Designing a minibinder against a Flavobacteriaceae cupin protein

An exposed strand edge poses a particular chemical problem. Its backbone offers hydrogen bonds that water already satisfies, so a binder must replace that water while fitting its side chains to the surrounding surface. The site considered here, made of strands and loops, belonged to a cupin domain-containing protein from Flavobacteriaceae.

Target sequence: MNKNSITDIPIKGLNVTKIFTTDSTETLLISLEKGETFPTHTSPKTTLLVVLEGKIDFHIENKIVTLAKHQCYSFEKNIEHYVTAHKNSRFLIIR

Starting minibinder, 64 residues: ERFYAVDEDGENLRRISREEYEAAAAEAEAAGEDHETFYRAVRKGGKLRFKRAGSDEPINPFFI

Co-folded model of the target and the binder:
Amino acid sequence: MNKNSITDIPIKGLNVTKIFTTDSTETLLISLEKGETFPTHTSPKTTLLVVLEGKIDFHIENKIVTLAKHQCYSFEKNIEHYVTAHKNSRFLIIR
Amino acid sequence: ERFYAVDEDGENLRRISREEYEAAAAEAEAAGEDHETFYRAVRKGGKLRFKRAGSDEPINPFFI
């Protein structure tokens, strides 16, 4: 995917899109509708999460990290987490 | 129970309806194709977890 707008992907249910991939890194764009859940999973690499809009709860290691627009959070590979959305949200996963 | 589809390149995952899942699964079965591009999520131990269609084993759709 070369040139695109992140707002071209509507916020409906859950959408996960690989927007940039190299041999060593990838960036995912997540759209998550208000009240939706990104089910429990792990990342294969240490990961940076960046909230572009909205507000989410990041659930990891029996704690909840609430993140709003422009807030960032990093987490280690192979740790289970899931995400819930307080409102229509978009965030990046960089790993 | 929730349903998801992954595109052929493995670059997009999106939530789909049960009706959409059932229609796609029937079409794939009639064509003799696998259902590996479809996932579901079920609640187990208080957490919603991804599973491959037709399997009880947890799966990480973007692990590769």

However plausible, the structures and binding effects described here were only predicted, never measured.

In the starting model, the binder's second strand and the loop before it paired with the backbone of target Leu14, Val16 and Lys18. Its fourth strand ran along target Thr37 to Thr40, and its tail reached target His41, Thr42, Pro44 and Arg95. Each round mutated the baseline, meaning the best design so far.

Round 1 changed binder threonine 37 to alanine, which was predicted to make it bind far worse. This third-strand residue had no stable contact with the target, yet the variant could not be placed reliably. Threonine suits strands better than alanine does, so the fold may have suffered, but the contacts offered no explanation.

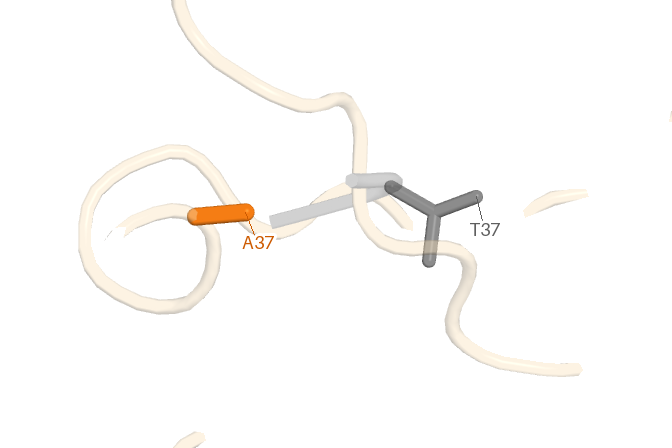
Binder threonine 37 to alanine, overlaid on the earlier pose, with the old side chain gray and the new orange; target residues, blue in other close-ups, were too distant to draw. In every panel, a dashed line is a polar contact in that particular model; a bond that most other predictions lack is treated as absent in the text.

Round 2 combined arginine 2 to leucine, leucine 48 to phenylalanine and phenylalanine 63 to leucine. The predicted effect on binding was about neutral. Binder position 2, in the first strand, lost its salt bridge to target Glu36, while Phe48 still lay against target Thr37 and Pro39, and Leu63 against target Pro44. The hydrophobic exchanges seemed tolerable, but none of the mutations was kept.

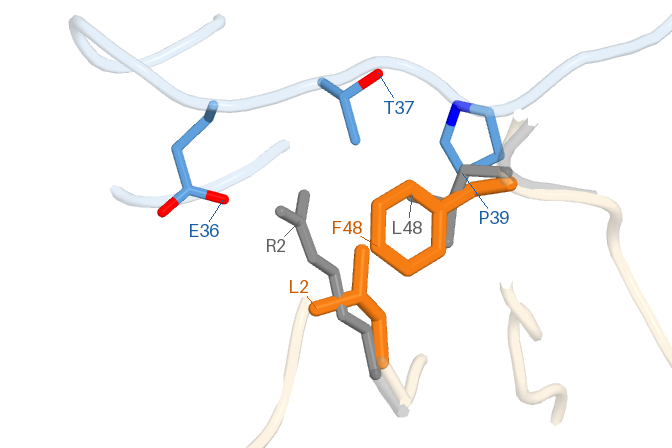
Leucine 48 to phenylalanine and arginine 2 to leucine, with target Glu36, Thr37 and Pro39.

For round 3, asparagine 12 to histidine, the predicted outcome was a loss of affinity. From the binder's second strand, Asn12 had hydrogen bonded to target Asn15, Thr17 and the backbone of Val16. The variant had no dependable binding position, perhaps because a rigid ring could not reproduce the amide's bonding geometry.

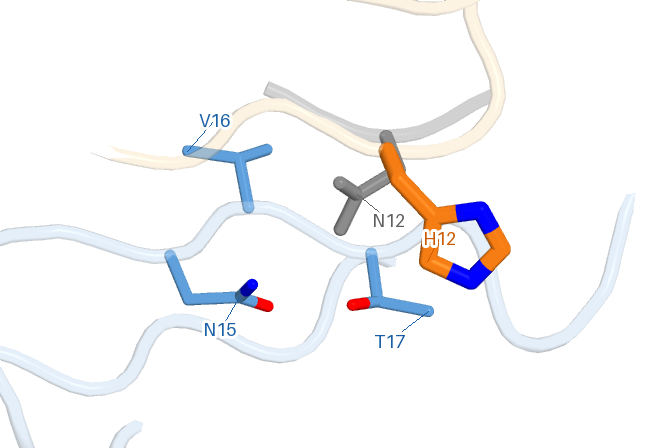
Asparagine 12 to histidine, with target Asn15, Val16 and Thr17.

In round 4, arginine 49 to leucine, phenylalanine 50 to aspartate and isoleucine 64 to leucine were expected to strongly disfavor complex formation. No convincing complex emerged. Binder Arg49 had formed a salt bridge with target Glu80, Phe50 had covered target Phe38 and Pro39, and Ile64 had lacked a steady partner. Placing a charge on that nonpolar patch was a plausible cause, though not an isolated one.

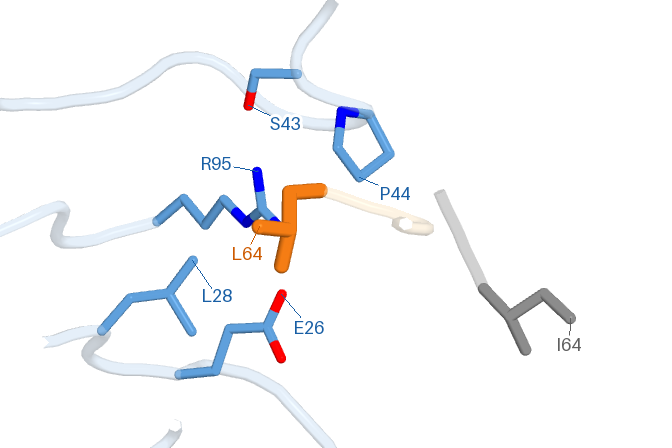
Isoleucine 64 to leucine, overlaid on the earlier pose, with target Glu26, Leu28, Pro44 and Arg95.

The round 5 variant carried asparagine 12 to glutamine, leucine 13 to methionine and arginine 49 to tyrosine, and was modelled as a stronger binder than the baseline. Binder Gln12 retained an amide, bonding to target Thr17 and resting against Asn15. Met13 preserved the backbone pairing with target Val16, and Tyr49 lay on target Thr40 without the former salt bridge. In this model the binder's tail also sat differently, with Ile64 against target Val16, Phe38 and His41. No single mutation could be credited, and all three entered the baseline.

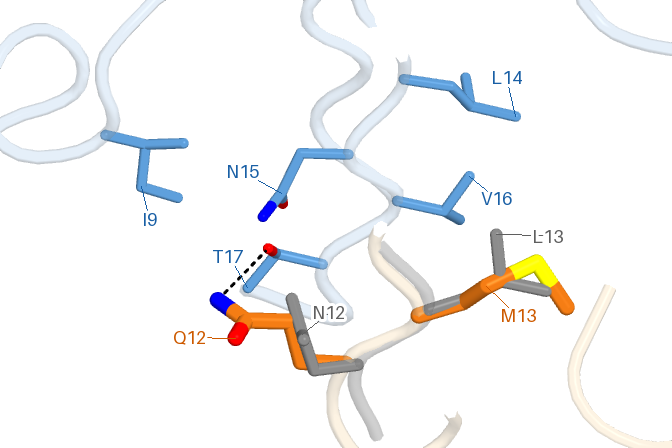
Asparagine 12 to glutamine and leucine 13 to methionine, with target Ile9 and Leu14 to Thr17.

Round 6 changed leucine 48 to proline, and the design was predicted to bind much as before. Proline lacks a backbone NH, yet the main-chain hydrogen bonding to target Thr40 survived, presumably through the carbonyl. The ring touched target Tyr82 as well as Thr37 and Pro39, and binder Lys47 gained a hydrogen bond to target Asn62. The additions brought no clear advantage, so leucine stayed.

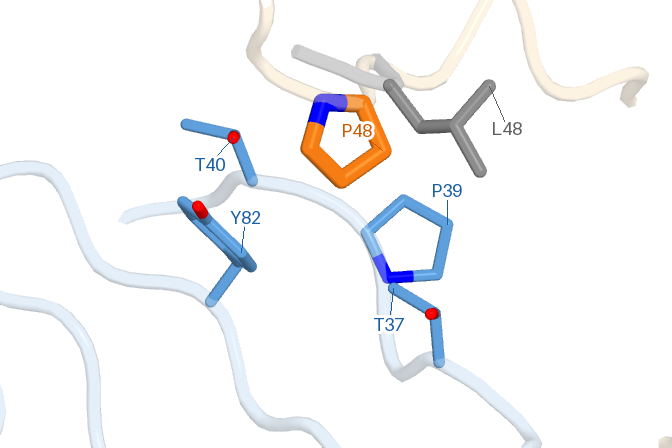
Leucine 48 to proline, with target Thr37, Pro39, Thr40 and Tyr82.

In round 7, the computed effect of glutamate 11 to aspartate and phenylalanine 50 to histidine on binding was strongly negative. The binder's placement became uncertain. Its loop residue Glu11 had held target Lys18 through the backbone, which aspartate could in principle also do. Suspicion therefore fell more on histidine, a smaller and more polar cover for target Phe38 and Pro39.

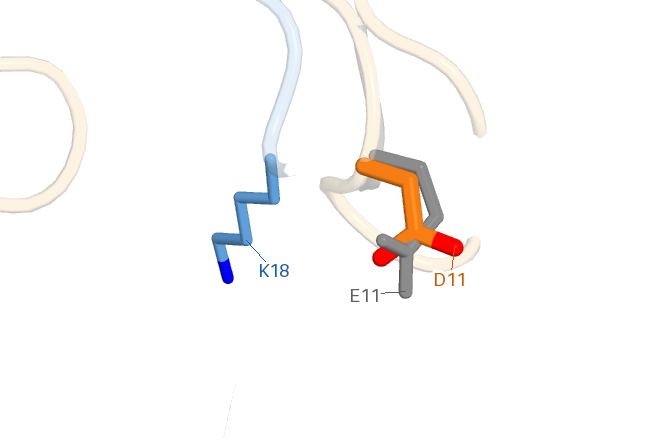
Glutamate 11 to aspartate, with target Lys18.

For round 8, leucine 48 to histidine with phenylalanine 50 to tryptophan, the prediction was reduced affinity. Binder His48 kept its backbone bonding but lost contact with target Thr37. Trp50 retained the old packing, reached target Leu14 and hydrogen bonded to the backbone of target Pro39 and Thr40. Either histidine's polarity or tryptophan's bulk may have outweighed those new contacts.

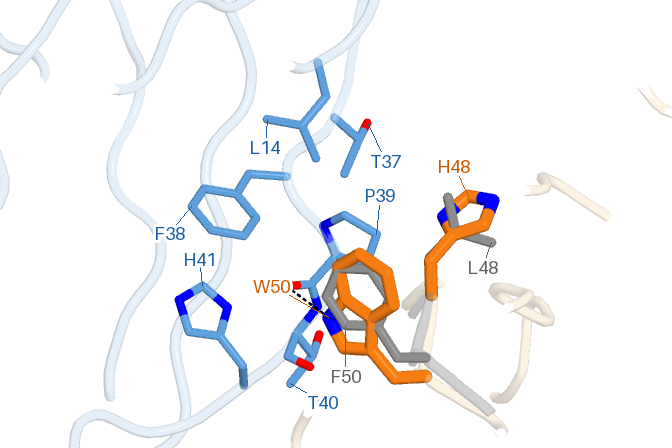
Phenylalanine 50 to tryptophan and leucine 48 to histidine, with target Leu14 and Thr37 to His41.

In round 9, arginine 2 to tyrosine and arginine 15 to isoleucine were predicted to weigh heavily against complex formation. Both binder arginines had formed salt bridges with target Glu36, and the variant found no settled arrangement. Unlike round 2, this removed both positive partners of the carboxylate, a possible reason for the difference.

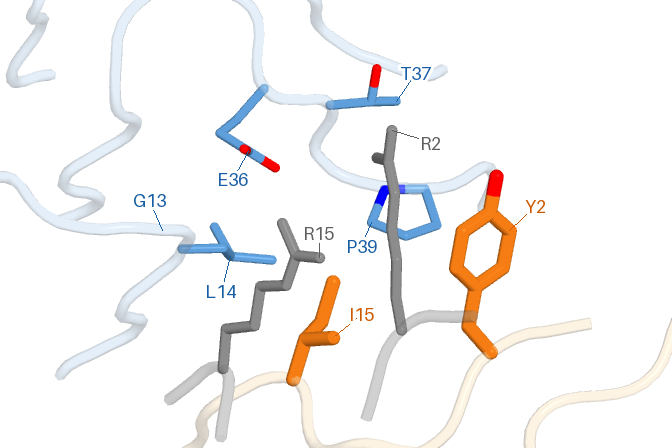
Arginine 15 to isoleucine and arginine 2 to tyrosine, with target Gly13, Leu14, Glu36, Thr37 and Pro39.

Round 10 built tyrosine 4 to leucine, glutamine 12 to lysine and tyrosine 49 to methionine into the baseline, giving a much weaker predicted binder. Binder Tyr4, in the first strand, had spanned target Leu14 and Pro39, while Gln12 had bonded to target Thr17 and Tyr49 had lain on target Thr40. Without a trustworthy model, the lost rings and the new charge all remained suspects.

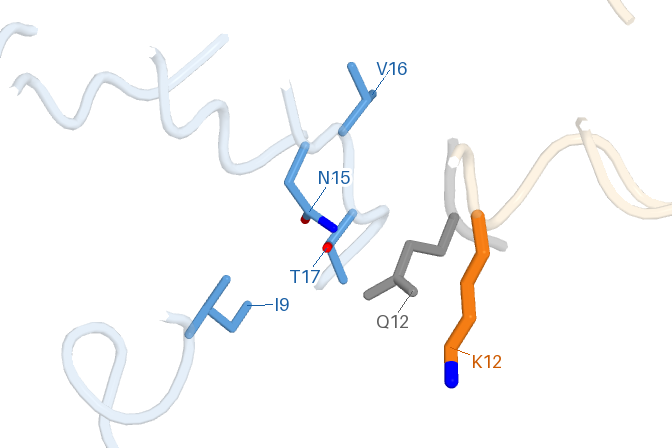
Glutamine 12 to lysine, with target Ile9, Asn15, Val16 and Thr17.

Round 11 brought methionine 13 to histidine, arginine 14 to tryptophan and isoleucine 64 to serine, which were computed to make the design bind far worse. Binder Met13 and Ile64 had both pressed against target Val16, whereas Arg14 had only grazed target Leu14 and Asn15. The variant could not be positioned with confidence, possibly because polar groups now faced a nonpolar surface.

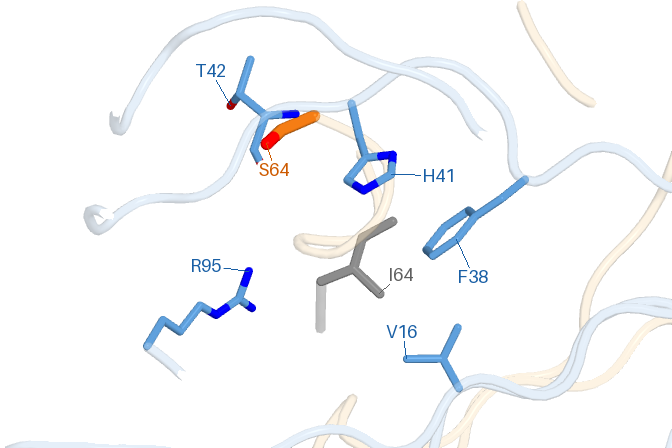
Isoleucine 64 to serine, overlaid on the earlier pose, with target Val16, Phe38, His41 and Arg95.

In round 12, glutamate 11 to asparagine, tyrosine 49 to phenylalanine and phenylalanine 63 to tyrosine had a negative predicted effect on binding. Binder positions 11 and 49 kept their contacts, but position 63 moved from target Val16, Thr17 and Lys18 to Pro44. Binder Ile64 let go of target Phe38 and His41, and binder Phe62 took over its bond to target Arg95. This rearrangement of the tail may have caused the loss.

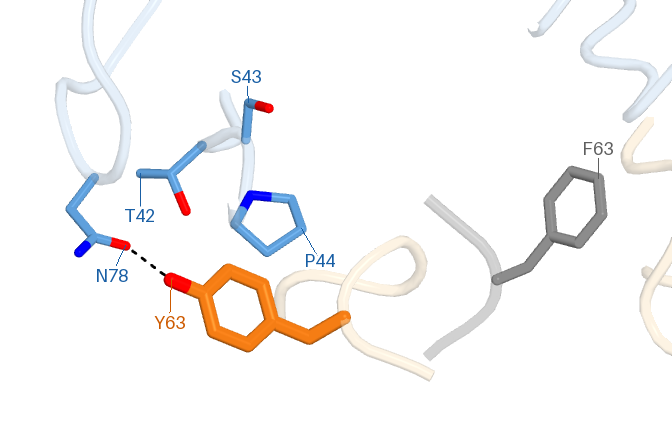
Phenylalanine 63 to tyrosine, with the old binder overlaid on the new pose beside target Thr42, Ser43, Pro44 and Asn78.

For round 13, arginine 15 to tyrosine and asparagine 60 to glycine, the expected outcome was lower affinity. Binder Tyr15 stayed paired with target Leu14 but traded the salt bridge for a hydrogen bond to the backbone of target Thr37. Gly60, lacking a side chain, gave up the tail's hold on target His41 and Thr42. The binder shifted and shed packing elsewhere, suggesting that an anchor had been removed.

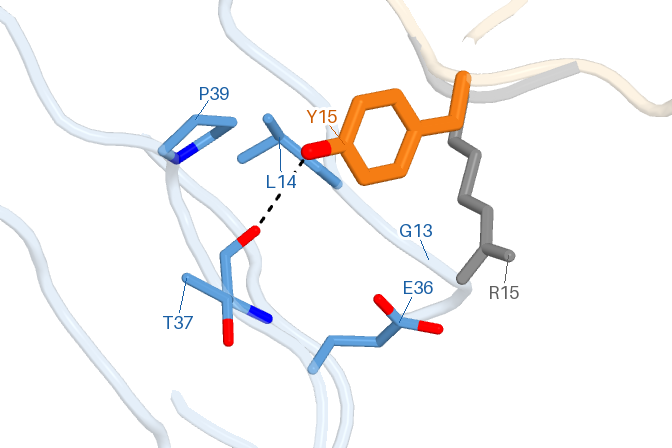
Arginine 15 to tyrosine, with target Gly13, Leu14, Glu36 and Thr37.

In round 14, tyrosine 4 to threonine and arginine 15 to alanine were predicted to greatly disfavor the complex. No reliable bound structure was obtained. The shorter binder side chains probably could not reach the old partners, target Leu14 and Pro39 for position 4 and target Glu36 for position 15.

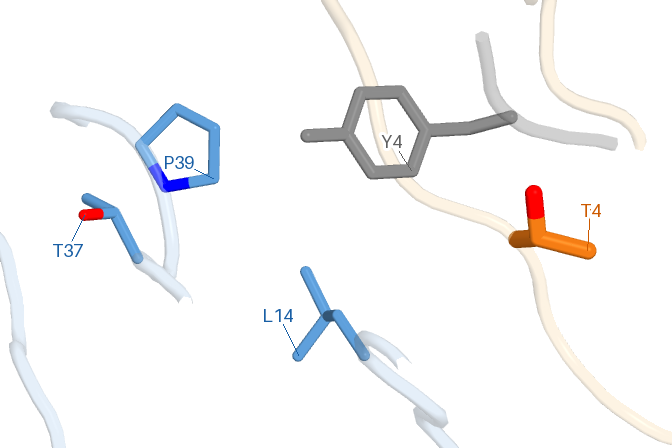
Tyrosine 4 to threonine, with target Leu14, Thr37 and Pro39.

The round 15 variant, glycine 10 to tryptophan with leucine 48 to valine, was modelled as far weaker than the baseline. Its docking was unresolved. Binder Gly10 had only brushed target Lys18, but its loop may have needed glycine's flexibility. Alternatively, the shorter valine may have fitted poorly against target Thr37 and Pro39.

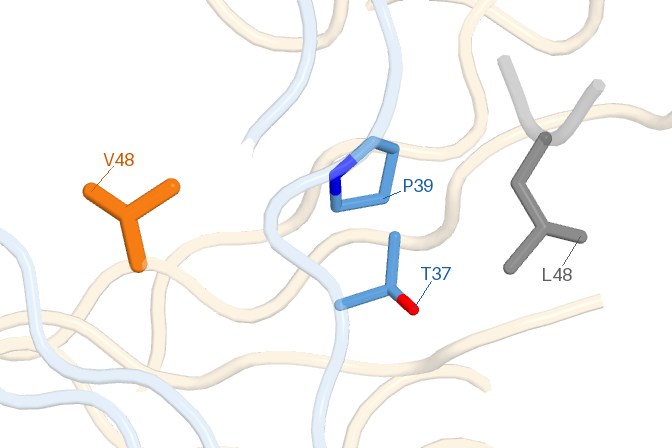
Leucine 48 to valine, overlaid on the earlier pose, with target Thr37 and Pro39.

In round 16, the predicted effect of phenylalanine 50 to asparagine and isoleucine 64 to threonine on binding was severely negative. Both original binder residues had leaned on target Phe38, and the variant had no well-defined place on the target. Smaller, polar replacements would be expected to bury that ring less well.

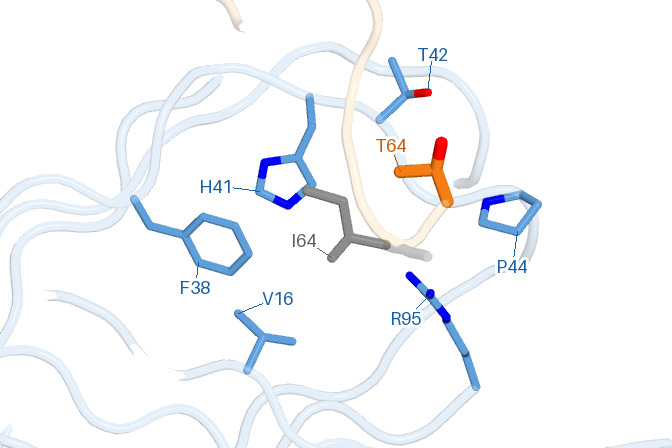
Isoleucine 64 to threonine, with target Val16, Phe38, His41 and Arg95.

For round 17, isoleucine 64 to leucine alone, the predicted outcome was a gain of affinity, and the mutation joined the baseline. Like isoleucine, binder Leu64 nestled against target Val16, Phe38 and His41 and bonded through its backbone to target Arg95. Hydrogen bonds appeared from binder Tyr49 to target Glu80 and from the backbone of binder Phe63 to target Lys18. Moving the side chain's branch point may have improved the fit. The same mutation had been part of round 4, a reminder that a losing combination says little about each member.

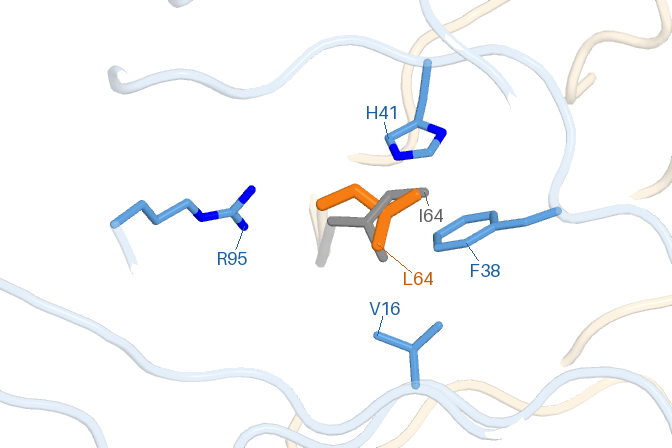
Isoleucine 64 to leucine, with target Val16, Phe38, His41 and Arg95.

Round 18 introduced methionine 13 to tyrosine, tyrosine 49 to asparagine and leucine 64 to glutamine, and the design was predicted to bind much worse. No credible complex was found. A bulky ring beside target Val16, a shorter reach toward target Thr40 and Glu80, or an amide in place of binder Leu64's nonpolar packing could each have contributed.

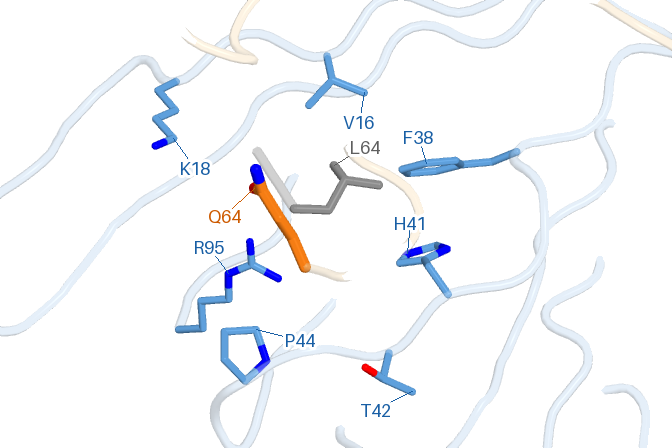
Leucine 64 to glutamine, with target Val16, Lys18, Phe38, His41 and Arg95.

In round 19, arginine 15 to glutamine and the binder's own glutamate 36 to methionine were predicted to favor complex formation, and both were kept. Binder Gln15 replaced the salt bridge to target Glu36 with a hydrogen bond, lay against target Gly13 and Leu14, and added a hydrogen bond to the Leu14 backbone. Binder Asn60 gained a bond to target Thr42, although Met13 lost its packing on target Val16. Binder Met36 sat in a loop without lasting target contact, so glutamine seemed the likelier contributor, but it was never tested alone.

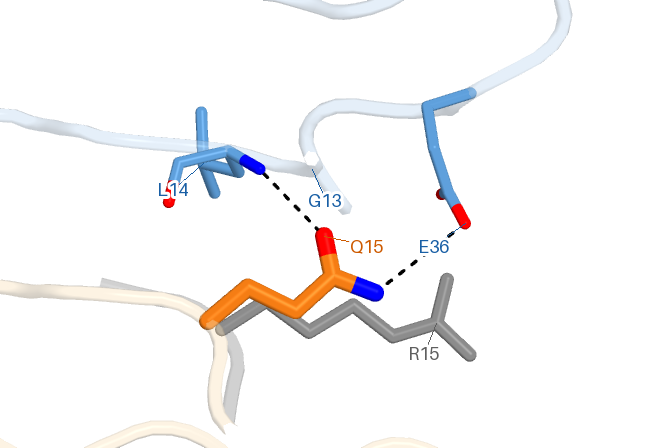
Arginine 15 to glutamine, with target Gly13, Leu14 and Glu36.

That variant was the best overall and was predicted to bind far better than the start. It carried Gln12, Met13 and Tyr49 from round 5, Leu64 from round 17, and Gln15 and Met36 from round 19.

Final sequence: ERFYAVDEDGEQMRQISREEYEAAAAEAEAAGEDHMTFYRAVRKGGKLYFKRAGSDEPINPFFL

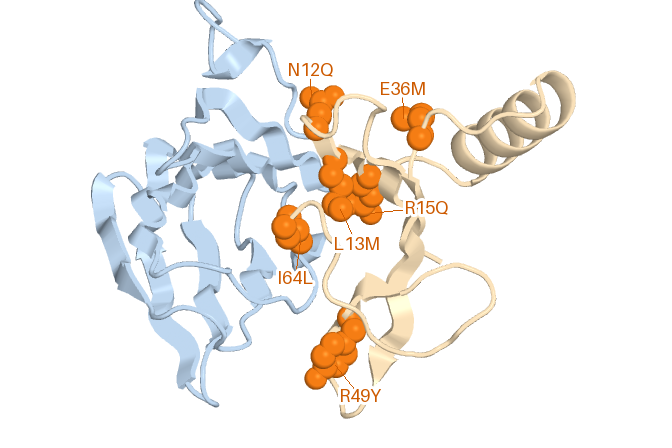
The final complex, with the target pale blue, the binder pale orange and the side chains that differ from the start as orange spheres.

Taken together, the predictions favored a binder that paired its backbone with the target along two stretches: positions 11, 13 and 15 with target Lys18, Val16 and Leu14, and position 48 with target Thr40. In the best design, polar side chains supported this pairing, with glutamines at binder positions 12 and 15, Arg2 facing target Glu36, and Asn60 bonding to target Thr42.

They also favored nonpolar cover for the surface around target Phe38 and Pro39, supplied by the binder's aromatic Tyr4 and Phe50 and its aliphatic Leu64, the only improvement traced to a single mutation. Binder position 48 accepted leucine, phenylalanine or proline, while Tyr49 and Phe63 extended the packing. The predictions argued against histidine at binder position 12 and alanine at binder position 37, even though the latter lay outside the interface. Less certainly, because the evidence came from combined mutations, they argued against polar residues at binder positions 50 and 64, removing the ring at 4, and leaving position 15 without a polar contact to target Glu36.